A minibinder against sporulation initiation phosphotransferase F

A methionine on a helix of the target, sporulation initiation phosphotransferase F from Rhodobacterales, lay at the heart of the site, where both helices of a 63-residue minibinder met it. All structures and outcomes described here were computed rather than measured.

Target sequence: MSHIYVADDNTEFAEFLATVARREGWTVSLCSNGIELLEKLKLEDGPAFVLVDINMPEMNGIEVIDDMSEIDRPLRVRFVTGGSDATLLAAKMIASARSLSVGRSVFKPVTLDAFRKLLKEEHAELAAL

Starting binder: SMTKAERDFLYAAFMKAARDYGELFDSEMKYGDGSSLSKAKLKYYRDNYNLAMGIAQELANMQ

This is the structural model for those sequences.
């Protein structure tokens, strides 16, 4: 059973992604910030896909990278952004330096078909970890 | 246009990236085995260090 963690404080967007992911056979955890993401990641074992918004309150997607990299799970990560290319680049460079497995970034808005395709790609990537 | 707060945040983020790659470079220099793989890692770490430092310097020059 593949597990996705969606860390985004936009409740409507997060619920949309959760609905689609559950239909595609994923177990879903919703997180509104980096602190909640880290807490939930530590409650489970095994491979997981993390979809994390760069711009979250309290603990954003850049601030969470170091702690994520120390979790003893095979993780696939994709950053979600509404616009900032520079923040995204910094996040990807930091994640790469920490040896996190990072996929192509996700730009809002996300269509149903685009997200279904992304989920298939990440399922394959998790199997290869 | 970028605010001072946004510029300061990005500067710190790219300085962190540079520090992380610099540490990887230093560790590989100290403990690496001199293989072609080790040399490729050194180049990769140095290139990313230089990229992050260059961006941070550009952000500093905007002040």
């Amino acid at each position: 059973m593949s597990h996705i963690y969606v860390a985004d404080d936009n409740t409507e967007f997060a619920e949309f992604l959760a609905t689609v992911a559950r239909r595609e056979g994923w177990t879903v955890s919703l997180c509104s910030n980096g602190i909640e993401l880290l807490e939930k990641l530590k409650l489970e074992d095994g491979p997981a896909f993390v979809l994390v918004d760069i711009n979250m309150p309290e603990m954003n997607g850049i601030e969470v990278i170091d702690d994520m990299s120390e979790i003893d799970r095979p993780l696939r990560v994709r950053f979600v952004t509404g616009g900032s290319d520079a923040t995204l680049l910094a996040a990807k460079m930091i994640a790469s330096a920490r040896s996190l497995s990072v996929g192509r970034s996700v730009f809002k808005p996300v269509t149903l078909d685009a997200f279904r395709k992304l989920l298939k790609e990440e399922h394959a990537e998790l199997a290869a970890l | 246009s970028m605010t001072k707060a946004e510029r300061d945040f990005l500067y710190a983020a790219f300085m962190k990236a540079a520090r992380d790659y610099g540490e990887l470079f230093d560790s590989e220099m100290k403990y690496g085995d001199g293989s072609s793989l080790s040399k490729a890692k050194l180049k990769y770490y140095r290139d990313n260090y230089n990229l992050a430092m260059g961006i941070a310097q550009e952000l500093a020059n905007m002040q």

That methionine, Met93, was surrounded by Phe14 and Tyr21 from the binder's first helix and Asn48 and Leu51 from its second. Along the first helix, Phe9 rested on the target's Ile62, Leu10 on its Ala86 and Thr87, and Leu24 on its Ala97. The target's Asp66 and Arg98 added charge to this largely nonpolar surface. Each variant was made from the working design, the best found so far, and compared with it.

Bearing the Lys16Glu substitution, the binder was predicted to bind far less strongly. Lys16, in the first helix, had formed a salt bridge with the target's Asp66 and lain against its Ile94, near the like charge of Arg98. The variant could not be placed reliably on the target. Losing the bridge and facing Asp66 with another acid probably outweighed any attraction to Arg98.

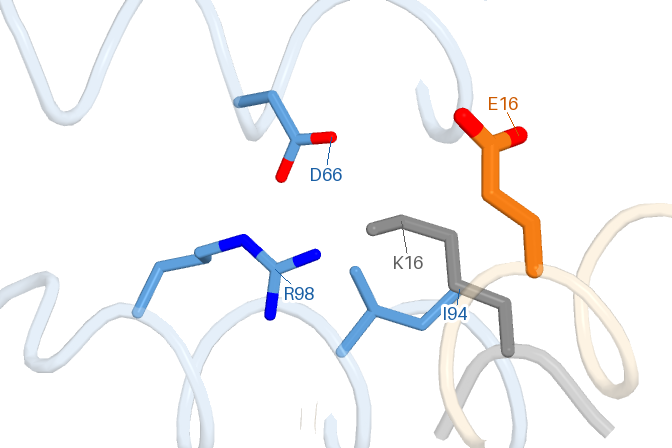
Lys16Glu, with the old side chain in gray, the new one in orange, and target residues Asp66, Ile94 and Arg98 in blue. The close-ups each come from a single predicted structure, whose polar contacts are dashed; only those that persist from model to model count as bonds in the text.

With Lys16Met, the modelled complex seemed far more loosely bound, and its arrangement was uncertain. Methionine resembles the long nonpolar stem of lysine but lacks its charged tip, which suggested that covering the target's Ile94 could not replace pairing with Asp66.

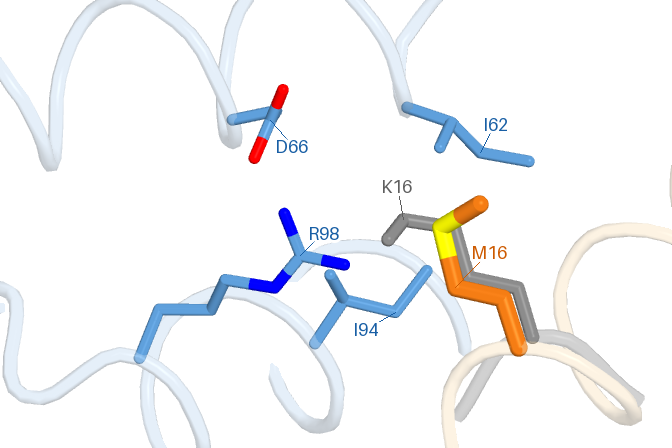
Lys16Met beside target residues Ile62, Asp66, Ile94 and Arg98.

The Asp20Lys mutant was expected to bind far less avidly than the working design. Asp20, a helical turn beyond Lys16, had bridged to the target's Arg98 while sitting close to its Asp66. No dependable pose emerged for the variant, but a positive charge here may have been repelled by both Arg98 and the binder's own Lys16.

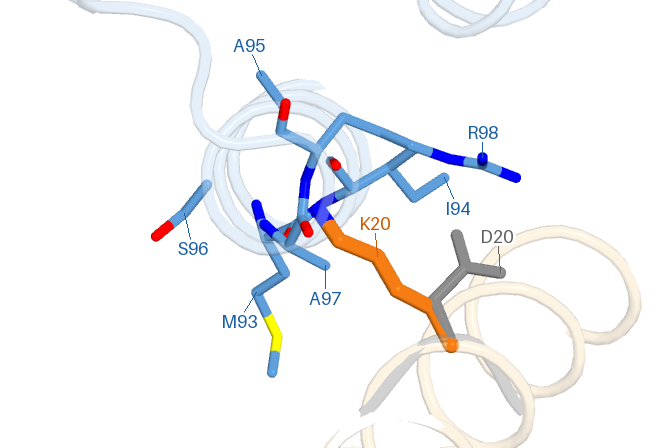
Asp20Lys laid onto the earlier design's pose, with target residues Met93 through Arg98.

Bearing Tyr21Phe, the binder was predicted to bind more strongly, and this became the working design. The tyrosine had hydrogen-bonded to the target's Ser96 and to the backbone of Met93 and Ala97. Phenylalanine gave up those bonds, kept the packing against Met93 and Ala97, and also leaned on Ser96. A hydroxyl must shed water to enter an interface, and its bonds here may not have repaid that cost.

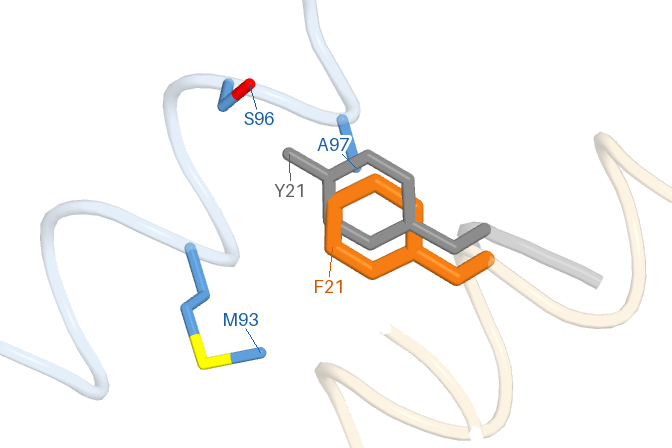
Tyr21Phe with target residues Met93, Ser96 and Ala97.

With Phe14Ser, the computed complex appeared much more loosely bound. The phenyl ring had covered the target's Leu89, Ala90 and Met93. A small polar serine presumably left this hydrophobic patch bare, and the binder's position could no longer be assigned with confidence.

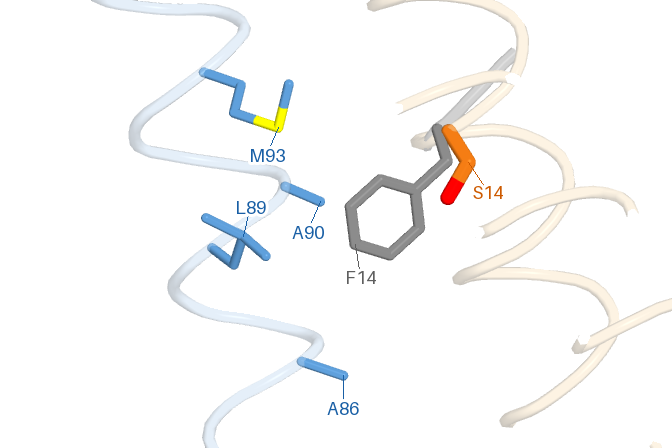
Phe14Ser superimposed on the earlier design's pose, with target residues Ala86, Leu89, Ala90 and Met93.

The Asp20Glu mutant was predicted to bind less avidly than the working design, in which Asp20 no longer showed its bridge to the target's Arg98. The longer glutamate made that bridge and reached Ala97, while remaining near the like charge of Asp66. These added contacts did not explain the decline, although a carboxylate drawn further into the interface may have been costly.

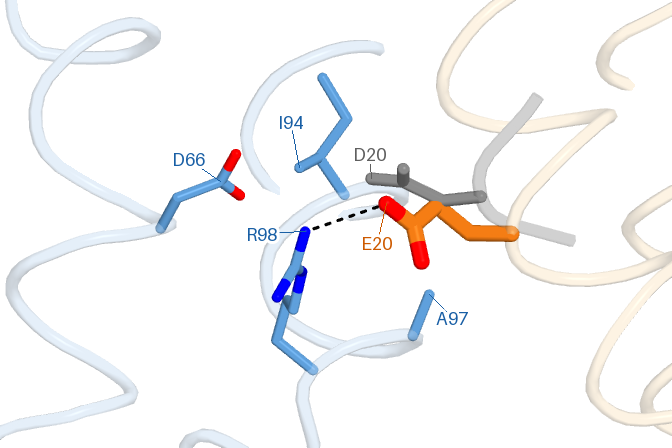
Asp20Glu among target residues Asp66, Ile94, Ala97 and Arg98.

Bearing Lys16Asn, the binder was computed to bind far less strongly and had no well-defined placement. Short and neutral, asparagine could not reproduce the salt bridge to the target's Asp66 and probably offered little to Ile94. As with glutamate and methionine, the missing positive charge was the likeliest cause.

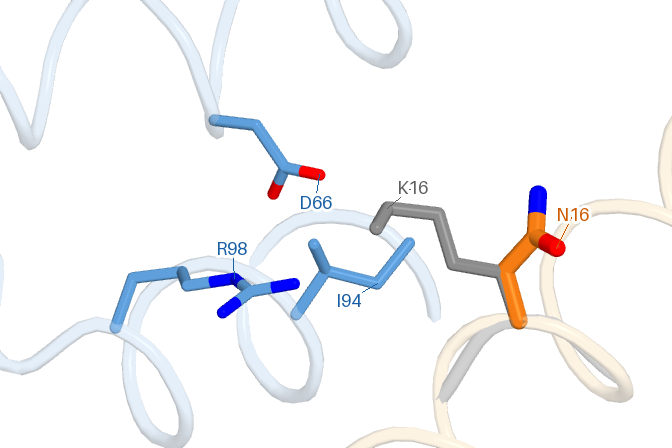
Lys16Asn laid onto the earlier design's pose, with target residues Asp66, Ile94 and Arg98.

With Ala5Glu, the modelled complex seemed more tightly bound, and the substitution was carried forward. Neither residue at this position, early in the first helix, made a persistent contact with the target, so the contacts left the gain unexplained. Glutamate near a helix's amino terminus can stabilize it, which offered one possible reason.

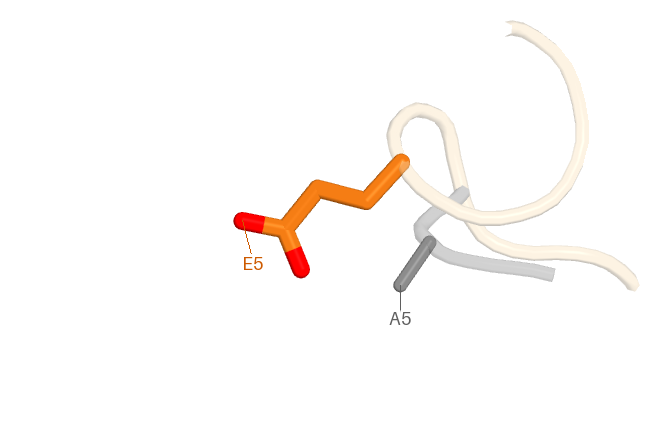
Ala5Glu, with no target residue close enough to be drawn.

The Phe14Ser mutant, remade in the design carrying Glu5, was expected to bind far less avidly than its parent. Here the ring had touched the target's Ala86 as well as Leu89, Ala90 and Met93. Serine again yielded no trustworthy pose, suggesting that the gain at position 5 could not offset the loss of this packing.

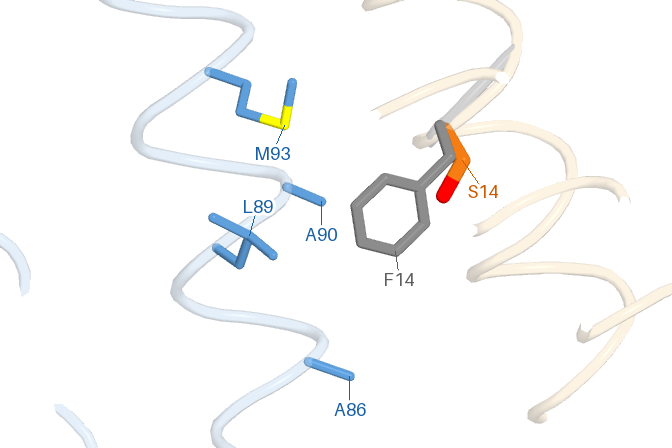
Phe14Ser overlaid on the earlier design's pose, beside target residues Ala86, Leu89, Ala90 and Met93.

Bearing Ala12Arg, the binder was predicted to bind with about the same strength. Although position 12 lay among the contacting residues of the first helix, neither alanine nor the much longer arginine engaged the target steadily. The working design kept its alanine.

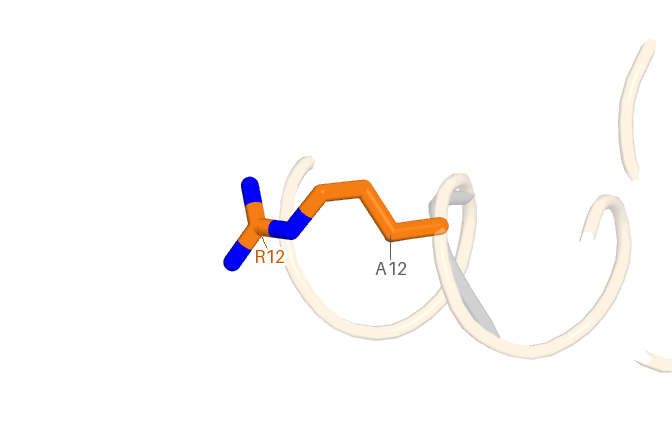
Ala12Arg, with no target residue near enough to appear.

With Phe14Pro, the computed complex seemed far more loosely bound, and its geometry was unresolved. Proline removed the ring that had spanned the target's surface from Ala86 to Met93, and, lacking an amide hydrogen, may also have distorted the first helix. The serine variants suggested that losing the ring was damaging enough.

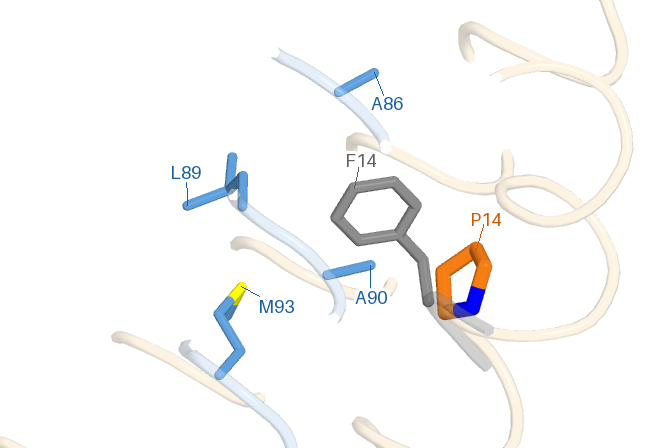
Phe14Pro laid onto the earlier design's pose, with target residues Ala86, Leu89, Ala90 and Met93.

The Ala52Met mutant was expected to bind far less avidly than the working design. Ala52, in the second helix, had only grazed the target's Met93. With no reliable pose for the variant, the cause remained conjectural, but a long side chain may have crowded Met93 or disturbed the packing between the binder's helices.

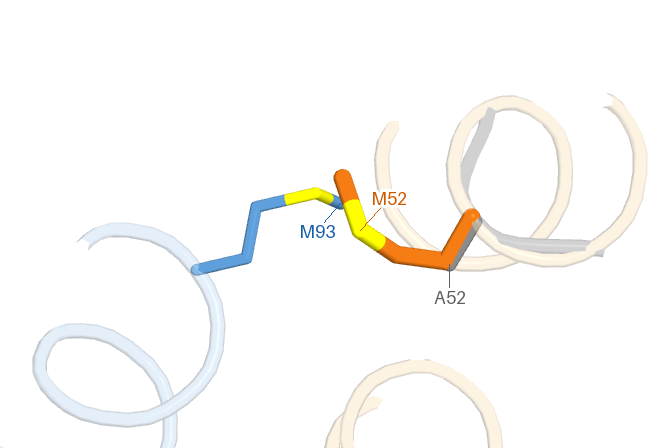
Ala52Met superimposed on the earlier design's pose, with target residue Met93.

Bearing Phe21Val, the binder was predicted to bind less strongly. Valine only brushed the target's Met93 and Ala97, against which the ring had packed, and the hydrogen bond from the binder's Tyr44 to the target's Ser96 also disappeared. Nonpolar character alone was apparently insufficient without the reach of a ring.

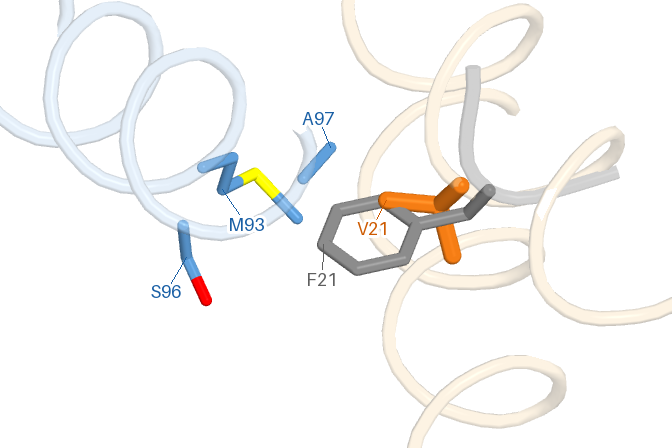
Phe21Val with target residues Met93, Ser96 and Ala97.

With Asp20Tyr, the modelled complex seemed more tightly bound, and the variant became the working design. Aspartate had held a negative charge near the target's Asp66. Tyrosine instead hydrogen-bonded to Asp66 and Arg98 and packed against them, as well as against Ile94 and Ala97. A neutral hydroxyl can both donate and accept hydrogen bonds, so it probably suited these opposite charges better than aspartate, glutamate or lysine, each of which would repel one of them.

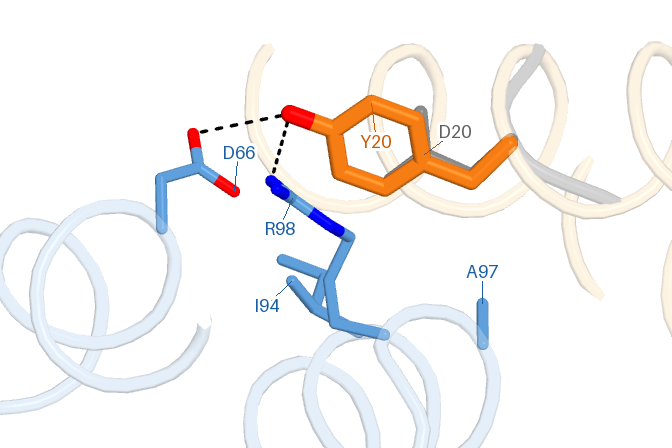
Asp20Tyr among target residues Asp66, Ile94, Ala97 and Arg98.

The Leu51Ile mutant was expected to bind much as the working design did. Either isomer packed against the target's Met93 from the second helix, suggesting some tolerance of shape. The binder's Phe14 lost its contact with the target's Ala86 at no evident cost, and leucine was retained.

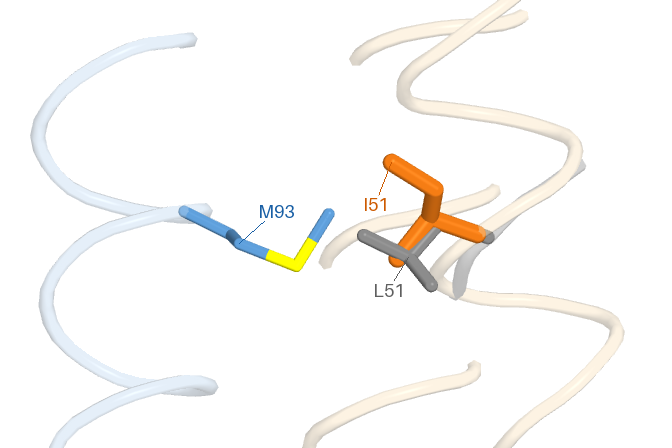
Leu51Ile beside target residue Met93.

Bearing Asn61Lys, the binder had essentially unchanged predicted strength. Neither side chain, near the end of the second helix, kept up any contact with the target, so the added charge presumably had no partner there. The substitution was not adopted.

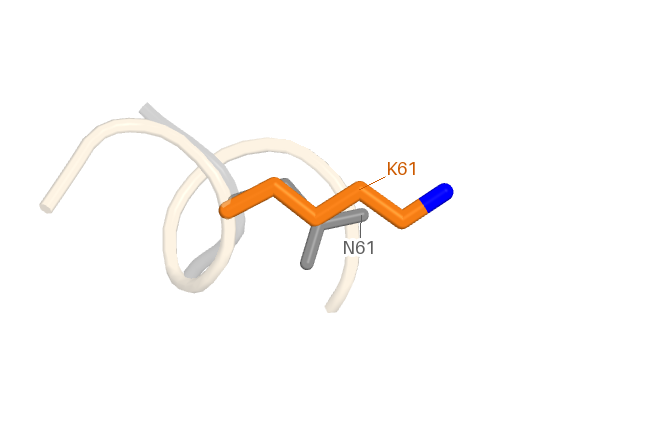
Asn61Lys, with no target residue close enough to be shown.

The best design overall combined Ala5Glu, Asp20Tyr and Tyr21Phe. It was predicted to bind far more strongly than the starting binder, through a confidently modelled interface.

Final binder: SMTKEERDFLYAAFMKAARYFGELFDSEMKYGDGSSLSKAKLKYYRDNYNLAMGIAQELANMQ

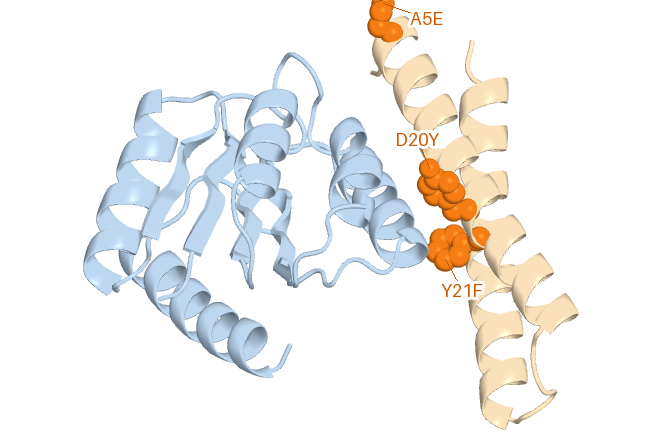
The whole final complex, with the target in pale blue, the binder in pale orange, and the side chains that differ from the start as orange spheres.

The predictions favored a binder that enclosed the target's Met93 with phenylalanines at positions 14 and 21, supported by Asn48 and by leucine or isoleucine at 51. At the charged part of the site, they favored lysine at 16 to pair with the target's Asp66, and tyrosine at 20 to link Asp66 and Arg98 while covering Ile94 and Ala97. The binder's Phe9, Leu10, Ala13, Leu24 and Tyr44 completed the interface, although, like Asn48, they were never varied. Away from the contacts, glutamate at 5 helped for uncertain reasons, and positive charge at 12 or 61 made little difference. The changes to avoid, by these predictions, were removing the ring at 14 or 21, losing the positive charge at 16, placing a charge of either sign at 20, and putting a side chain as bulky as methionine at 52.